# A nanobody against a Xanthomonadales methyltransferase type 11 domain-containing protein

The starting design was a 119-residue nanobody modelled against a methyltransferase type 11 domain-containing protein from Xanthomonadales. All structures and binding outcomes here were predicted by computation, and none was measured.

Target sequence: MHAPIGDVFNLAEIENLLALEWSWVSNAPLTVPAGPAISLAPARWPAMPMHSSHQSVIRLHLAGDGLGGDLNCSMSALPLETDGVQLIVVRHLFDVLGPHEELESELMRVLAPGGVLCLFGFNPASTWRLWWLQHALHGMPMPRWNSPAQTRRRLAALDAVQSQHGYLGGSWPSSSAMDARGNGQRWHGAWSLVARKQRIAARAVDSHLRRKRVELAPGLARLSSRRAGM

Starting binder: EVQLVESGGGLVQPGGSLRLSCAASGRTSSIDFMGWFRQAPGQEREFVALIEWSGGGTDYSDSAKGRFTISRDNAKNTVYLQMNSLKPEDTGVYFCAAIWDGAGLSLYWGQGTQVTVSS

A model of the two together, with the target as the first chain:
């Protein structure tokens, strides 16, 4: 019998990674407008200090076939206004759920133009996969691996252009609180991705021309050069 | 199959140095990384250092940074760990590891070599 994937987030090694993820965001040169934020996680976690820096944080987690927490709702219909939030942080939700088009579309609807989406996932190209395999042999489930390149492409199709990405967590999980702040080696345990929702173009005529250009040349969101050709 | 043989362990005073070696033999063409882990009695194995075999990139645990240096000799299929400024907390069995094996995911361990830092 396999333990639920949510139990992995109670391990000290993973808690250390989660703590580093907020430090990574704090060190990234982000410009986030003041305003409401959403924090999405796979399970109900204790409040983390990183969310207290925003005046209004809506915390959501998986609950049955939908989301629970500060709100209870379906993934296809968030009870939040269009353009109503300035920051969305998704922490390992898609490592449990897998890619979810309806939720991603709803998150992009509620995110304001110029707003920031920050995602974290376990790195499928990391040496941590060996640690995961060892734990899977002892009943721990594997994450639903999500490539940062595939994630970037899905977000670009929703008008969210990647501005930053990184790797963190080091080469192996550690139960010690002294975890390395990464220079971001491509084989480290987790990835981060920051994207910004594009602002709507000016008048309808201009936006028609720009929409046409975006459709013809999706290469403005360059495909990742991070393939295994190091 | 890859076989790993460690050497260079021993008893050393705090502040001293040791150099560990690990020679790989067998099917070595698929190694992507080599590294060192250590295990104190009653503890899980913990990461010490890793080196990317082809590109030479390195990574260290927080406890190893500034004191330990991993290096490699690709011609001899050998990885080294130079350990300086040793502390009693560094005491344990040091295991060599070889990681990745082409399309598969593989982790090979050596038998380990004892390092004892006696205060």
């Amino acid at each position: 019998m396999h333990a639920p994937i949510g139990d992995v987030f109670n391990l000290a090694e993973i808690e250390n990674l989660l703590a580093l993820e907020w430090s990574w965001v704090s060190n990234a040169p982000l410009t986030v407008p003041a305003g409401p934020a959403i924090s999405l996680a796979p399970a109900r976690w204790p409040a983390m200090p990183m969310h207290s820096s925003h005046q209004s944080v809506i915390r959501l987690h998986l609950a049955g076939d939908g989301l629970g927490g500060d709100l209870n709702c379906s993934m296809s219909a968030l009870p939040l206004e269009t353009d109503g939030v300035q920051l969305i942080v998704v922490r390992h939700l898609f490592d449990v759920l897998g890619p979810h088009e309806e939720l991603e579309s709803e998150l992009m609807r509620v995110l304001a133009p110029g707003g920031v989406l920050c995602l974290f996932g376990f790195n499928p190209a990391s040496t941590w996969r060996l640690w995961w395999l060892q734990h899977a042999l002892h009943g721990m489930p594997m994450p639903r691996w999500n490539s940062p390149a595939q994630t970037r492409r899905r977000l670009a199709a929703l008008d969210a252009v990647q501005s930053q990405h990184g790797y963190l967590g080091g080469s192996w999980p550690s139960s010690s609180a002294m975890d390395a702040r990464g220079n971001g080696q491509r084989w480290h345990g987790a990835w981060s991705l920051v994207a910004r929702k594009q602002r709507i173009a000016a008048r309808a005529v201009d936006s028609h021309l720009r929409r046409k250009r975006v459709e013809l040349a999706p290469g403005l969101a360059r495909l990742s050069s991070r393939r295994a050709g190091m | 199959e890859v076989q790993l043989v460690e050497s260079g362990g021993g008893l050393v005073q705090p502040g001293g140095s040791l150099r560990l070696s690990c020679a790989a033999s067998g099917r070595t063409s698929s190694i992507d990384f080599m590294g060192w882990f250590r295990q104190a009695p009653g503890q899980e194995r913990e990461f010490v250092a890793l080196i990317e075999w082809s590109g030479g990139g390195t990574d260290y645990s927080d406890s190893a940074k500034g004191r330990f240096t991993i290096s490699r000799d690709n011609a001899k299929n050998t990885v080294y760990l130079q350990m300086n400024s040793l502390k009693p907390e560094d005491t344990g069995v040091y295991f060599c590891a070889a990681i990745w094996d082409g399309a598969g995911l593989s982790l090979y361990w050596g038998q380990g070599t004892q390092v004892t830092v006696s205060s």

Numbering runs sequentially along each chain and follows no antibody scheme.

The binder used all three CDR loops and part of its framework. In CDR1, F33 rested on target T127 and W187. In CDR2, E52 paired with target R186, and D59 hydrogen-bonded to target S171 and H188. CDR3 residues I99, L105 and L107 gathered around target L130. Framework residues F37 and F47 lay against target W172, while binder D62 touched target M178. Each step mutated the best design so far, called the template.

## Step 1: E52D

Binder E52, which formed a salt bridge with target R186 and leaned on W187, was shortened to aspartate. The variant was predicted to bind about as well, so the template stayed. D52 still touched target W187 but lost the bridge, and in a shifted pose binder D32 paired with target R186. One acid probably compensated for the other.

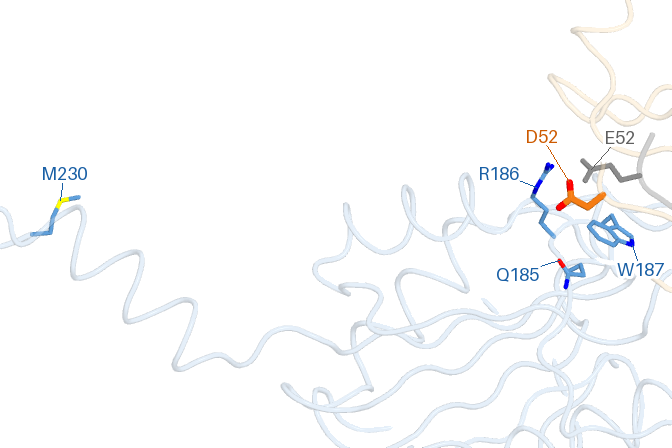
E52D beside target Q185, R186, W187 and M230, with the old side chain gray, the new one orange and target residues blue. Here and below, any dashes link polar atoms that lie close in one sampled model; the description keeps to bonds found in a majority of the models.

## Step 2: E52F and A103P

The same glutamate became phenylalanine, and CDR3 residue A103, which had no stable contact, became proline. According to the structural model, the pair decreased binding, and it was dropped. No reliable pose emerged. Losing the charge or stiffening CDR3 could each have contributed.

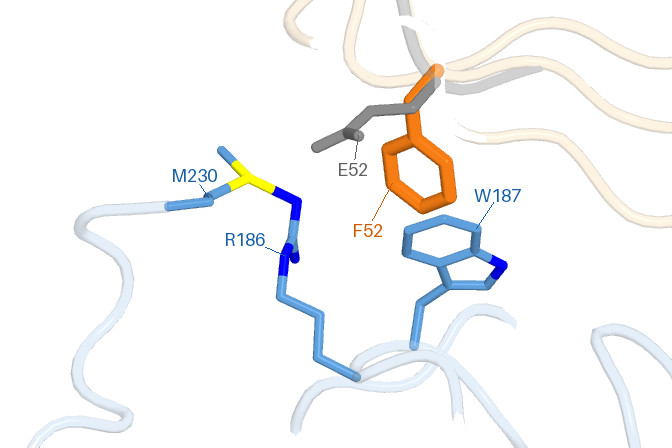
E52F overlaid on the template's pose, near target R186, W187 and M230.

## Step 3: F33R and L50I

Binder F33 lay against target T127 and W187, while L50 in CDR2 only grazed those two and target S171. Carrying F33R and L50I, the binder was predicted to bind far better and became the template.

Both new side chains touched target W187. R33 also hydrogen-bonded to the backbone of target A125, something phenylalanine's ring cannot do, despite sitting near the like charge of target R186. The pose shifted: binder D32, F37 and E44 reached target R186, L130 and Q134 respectively, while binder I99 and L107 left target L130. The new bond and seating plausibly explain the gain, which belonged to the pair.

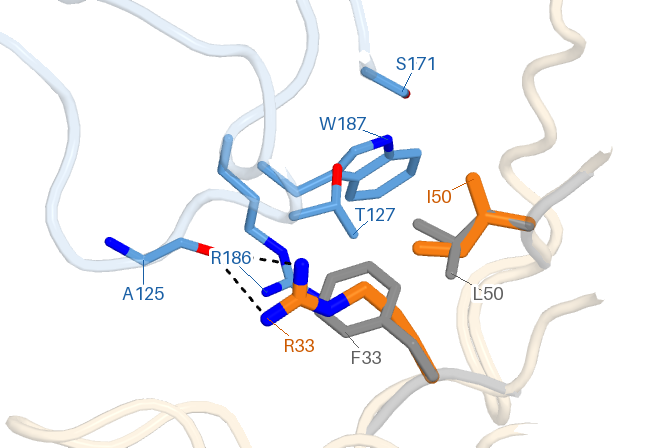
F33R and L50I, with the earlier binder overlaid on the variant's pose, near target A125, T127, S171, R186 and W187.

## Step 4: D59F

Binder D59, hydrogen-bonded to target H188 and to both the backbone and side chain of target S171, was changed to phenylalanine. A large predicted impairment followed, and the template stayed. The variant could not be placed with confidence. A bulky ring cannot supply those bonds and probably suited this polar site poorly.

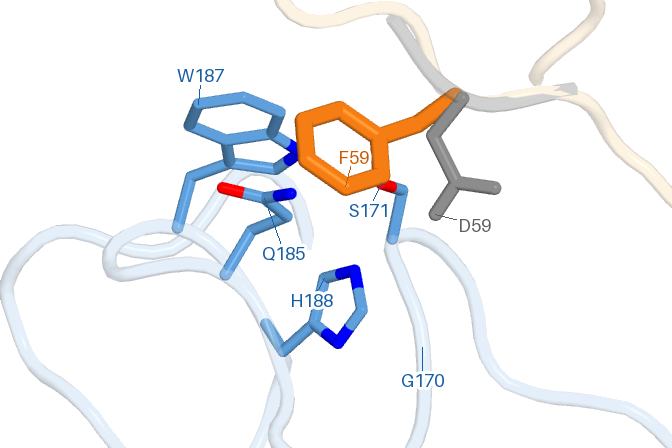
D59F overlaid on the template's pose, near target G170, S171, W187 and H188.

## Step 5: R33M

Methionine replaced binder R33, which bonded to the backbone of target A125 and touched W187. Predicted binding was worse, so arginine was retained. M33 still met target W187, and a little packing appeared elsewhere, but the backbone bond vanished, as did one between binder D62 and target S174. With phenylalanine also lacking a donor, this suggested that hydrogen bonding at position 33 outweighed any repulsion from target R186.

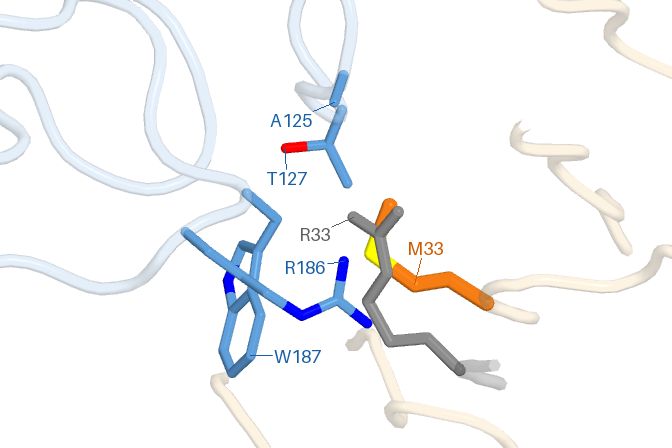
R33M beside target A125, T127, R186 and W187.

## Step 6: E52V and D59T

Two CDR2 acids were replaced: E52, the partner of target R186, and D59, the partner of target S171 and H188. In the model, binding decreased sharply, and neither mutation was kept. There was no dependable pose to inspect. Both polar attachments were probably disrupted, though their shares could not be separated.

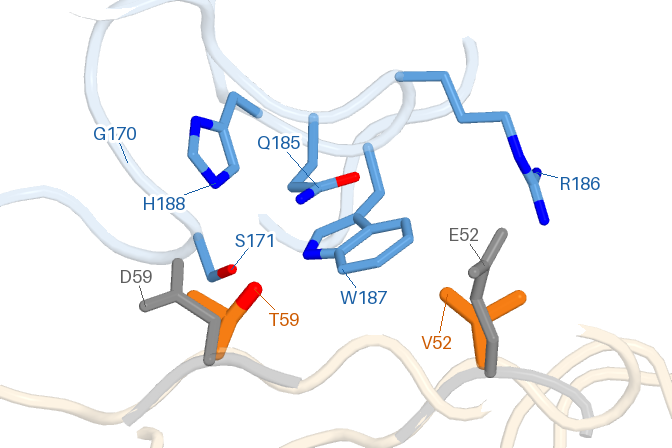
D59T and E52V overlaid on the template's pose, near target S171, R186, W187 and H188.

## Step 7: D59N

Binder D59, bonded to target S171 and H188, became asparagine, which is similar in shape but neutral. With this mutation, the binder was expected to bind far worse than the template, which stayed. No trustworthy pose was found. The site probably needed the carboxylate's charge or its two hydrogen-bond-accepting oxygens, since size had hardly changed.

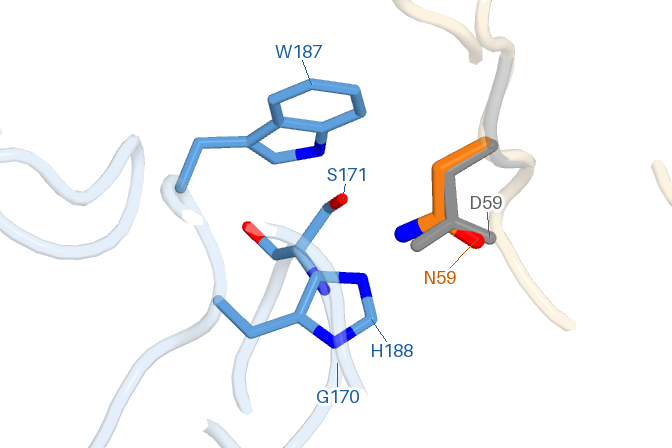
D59N overlaid on the template's pose, near target G170, S171, W187 and H188.

## Step 8: L107F

CDR3 residue L107, without a stable contact since step 3, was changed to phenylalanine. Predicted binding was enhanced, and the variant became the template. F107 settled against target T127 and L130. The larger ring apparently reached a helical surface that leucine covered poorly in this pose.

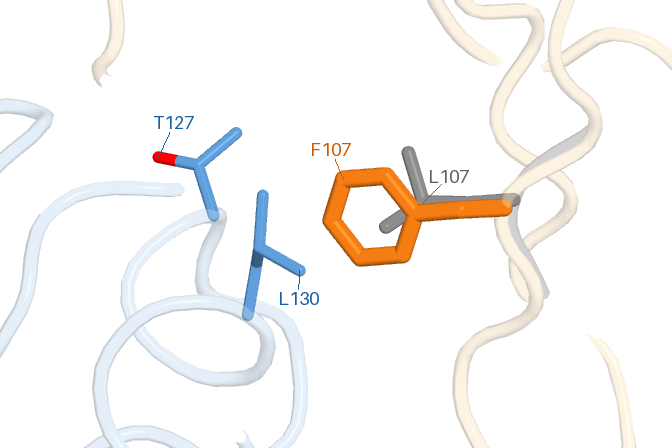
L107F beside target T127 and L130.

## Step 9: E52D, G104D and L105A

Binder E52 contacted target R186 and W187. In CDR3, G104 had no lasting partner, and L105 lay against target A125 and R129. For the triple variant, the modelled interface was better, and all three mutations entered the template.

This time D52 held the salt bridge to target R186. D104 added one to target R129, and A105 formed a backbone-to-backbone hydrogen bond with target P124 while still touching A125. Binder D62 lost a bond to target S176. The smaller alanine may have let the loop approach more closely, but no mutation could be credited alone.

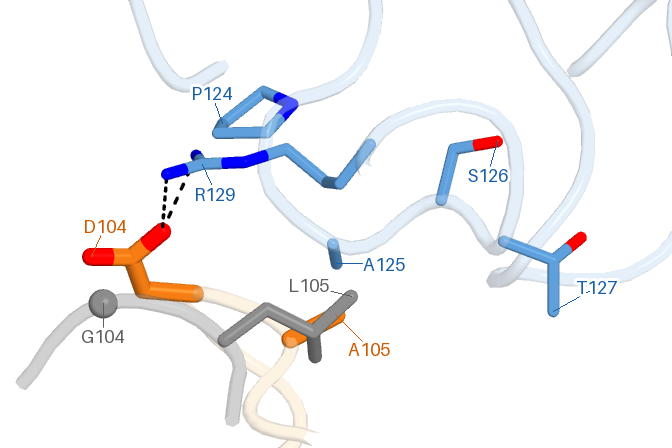
L105A and G104D beside target P124, A125, S126, T127 and R129.

## Step 10: I50L and D104G

Binder I50, touching target W187, and binder D104, paired with target R129, reverted to their starting identities. According to the model, binding was essentially unaffected, and the template stayed. L50 touched target T127 and W187, G104 only brushed target P124 and R129, and binder R45 left target L130. Unless the two mutations offset each other, either hydrophobic residue suited position 50 and the D104 bridge was dispensable.

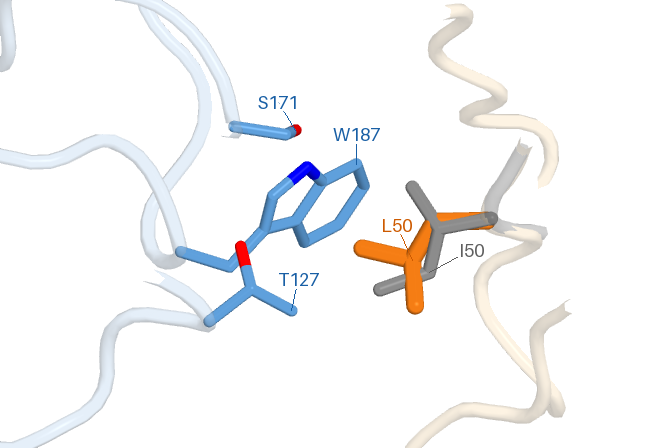
I50L beside target T127, S171 and W187.

## Step 11: I50N, G57L and D59S

In CDR2, I50 rested on target W187, G57 grazed target Q185 and W187, and D59 bonded to target S171 and H188. Carrying all three mutations, the binder was predicted to bind far worse and was set aside. Its placement was uncertain. Losing D59 could have sufficed, judging from steps 4 and 7, although the other mutations may have contributed.

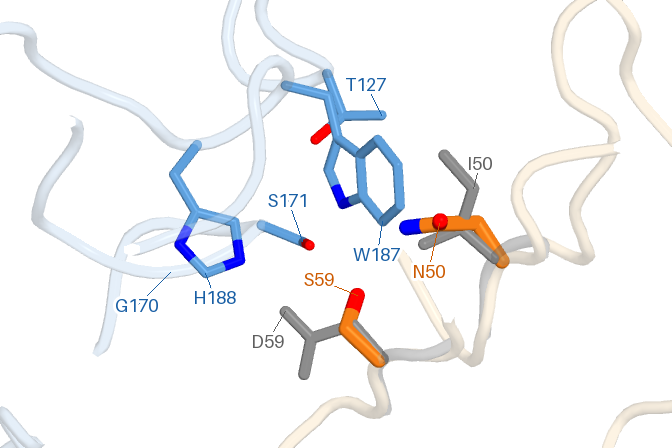
D59S and I50N overlaid on the template's pose, near target T127, S171, W187 and H188.

## Step 12: D32N and D104S

Binder D32 and D104, salt-bridged to target R186 and R129 respectively, both became neutral. The computed result was impaired binding, so the template stayed. N32 scarcely reached target R186, which paired with binder D101, and S104 lay against target P124 and R129 without a bridge. Because step 10 tolerated losing D104, D32N was the likelier cause, though it was not tested alone.

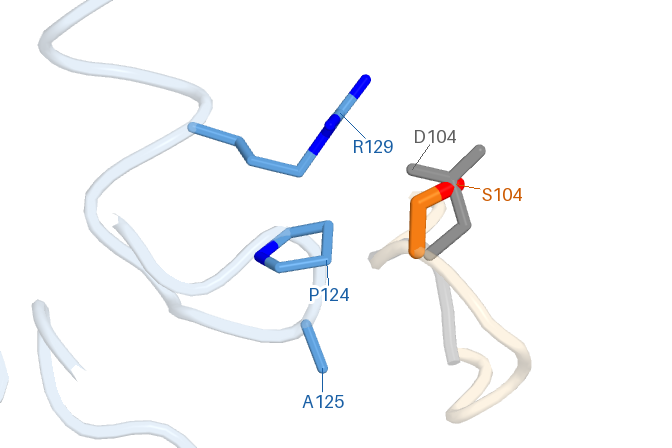
D104S beside target P124, A125 and R129.

## Step 13: W100I and D101A

Neither W100 nor D101, both in CDR3, touched the target consistently in the template. The double variant showed no real difference in predicted binding and was not kept. The new residues also lacked stable contacts, which probably explains the tolerance. Binder A103 gained a backbone hydrogen bond with target A125, and binder A105 touched target R129, without evident benefit.

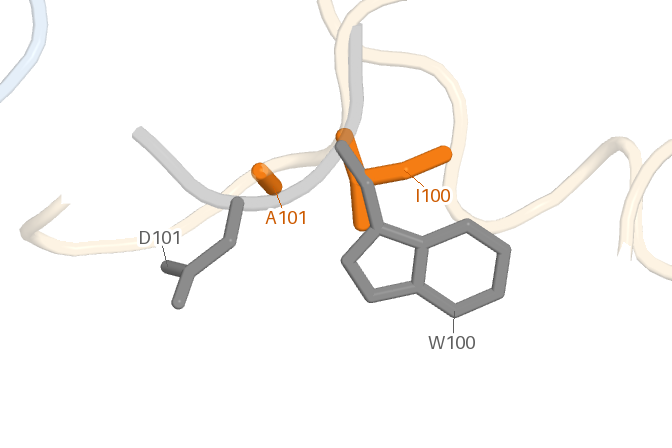
W100I and D101A, with no target residue near enough to draw.

## Step 14: D101A

Binder D101, which had no regular target partner, was next mutated alone. The model left binding about the same, and the template stayed. A101 made no stable contact, while the bond between binder A103 and target A125 reappeared. An extra hydrogen bond evidently need not improve a design.

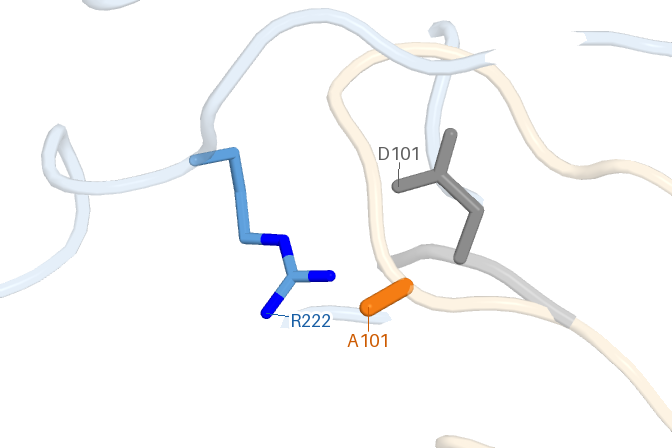
D101A shown with target R222.

## Step 15: I50Y, D52G and G57A

Binder I50 and D52 both touched target W187, D52 also paired with target R186, and binder G57 skimmed target Q185 and W187. With these three mutated, the binder was predicted to bind far worse than the template and was discarded. No convincing pose emerged, even with D59 intact. Crowding by tyrosine, loss of the bridge or altered CDR2 flexibility could each have been responsible.

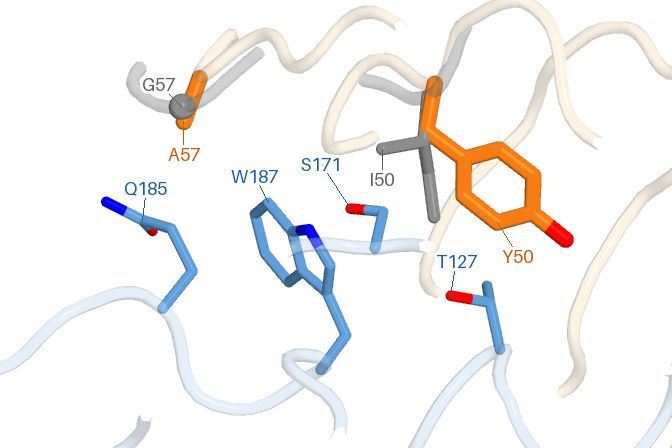
I50Y and G57A beside target T127, S171, Q185 and W187.

## Step 16: F107L

Binder F107, seated on target T127 and L130, was returned to leucine. A large loss of predicted binding followed, so phenylalanine stayed. L107 only grazed target L130. Binder D104 also lost its bridge to target R129, and binder A105 its bond to target P124. In agreement with step 8, the ring seemed to provide packing, and it may also have braced the neighbouring loop.

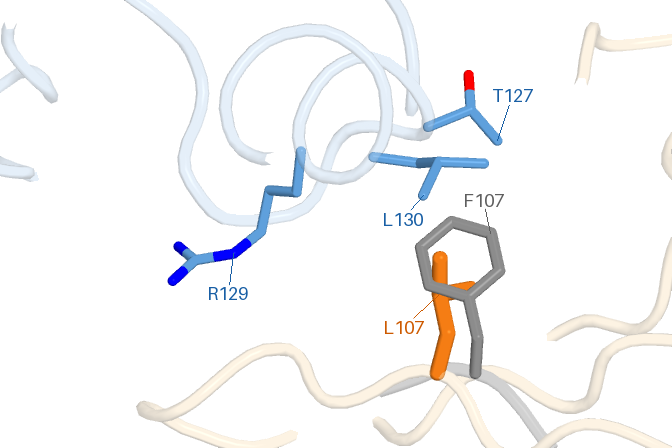
F107L beside target T127, R129 and L130.

## Step 17: D32T, R33K and D59E

Binder D32 paired with target R186, binder R33 bonded to target A125, and binder D59 held target S171 and H188. According to the model, mutating all three greatly decreased binding, and the template stayed. The pose could not be established. R33K and D59E preserved charge but altered reach, while D32T removed a charge, so the cause remained unresolved.

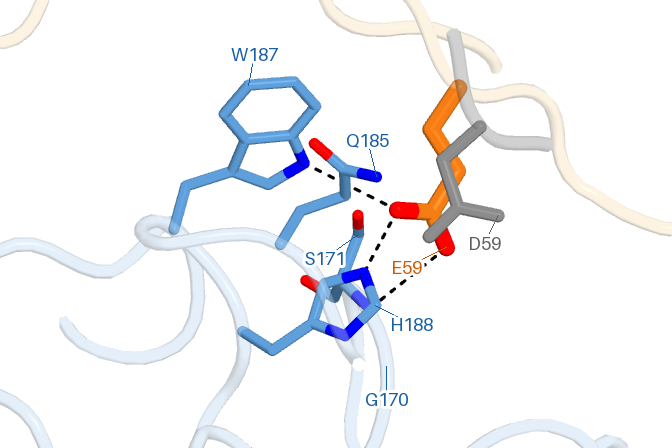
D59E beside target G170, S171, Q185, W187 and H188.

## The final design

The best design came from step 9 and carried F33R, L50I, E52D, G104D, L105A and L107F. It was predicted to bind far better than the start, with a confidently modelled interface.

Final binder: EVQLVESGGGLVQPGGSLRLSCAASGRTSSIDRMGWFRQAPGQEREFVAIIDWSGGGTDYSDSAKGRFTISRDNAKNTVYLQMNSLKPEDTGVYFCAAIWDGADASFYWGQGTQVTVSS

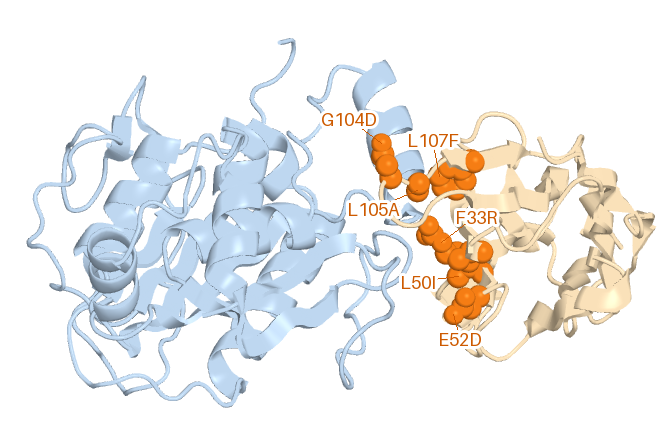
The final complex, with the target pale blue, the binder pale orange and side chains that differ from the start as orange spheres.

## What this target wants from a binder

The predictions most clearly favored three binder side chains: aspartate at 59 for target S171 and H188, arginine at 33 for the backbone of target A125, and phenylalanine at 107 for target T127 and L130.

With less direct evidence, they favored acids at binder positions 32 and 52 around target R186, and isoleucine or leucine at 50 against target W187. Binder A105 and D104 arrived in a favorable combination, although the acid appeared optional. Framework F37 and F47 covered target W172 in both the starting and final designs but were never varied. Binder positions 100 and 101 tolerated the replacements tried.

The predictions argued against replacing binder D59, even with asparagine, removing the hydrogen-bond donor at 33, or shrinking F107 to leucine. Every combination that removed the acid at 32 or 52 was also predicted to bind worse.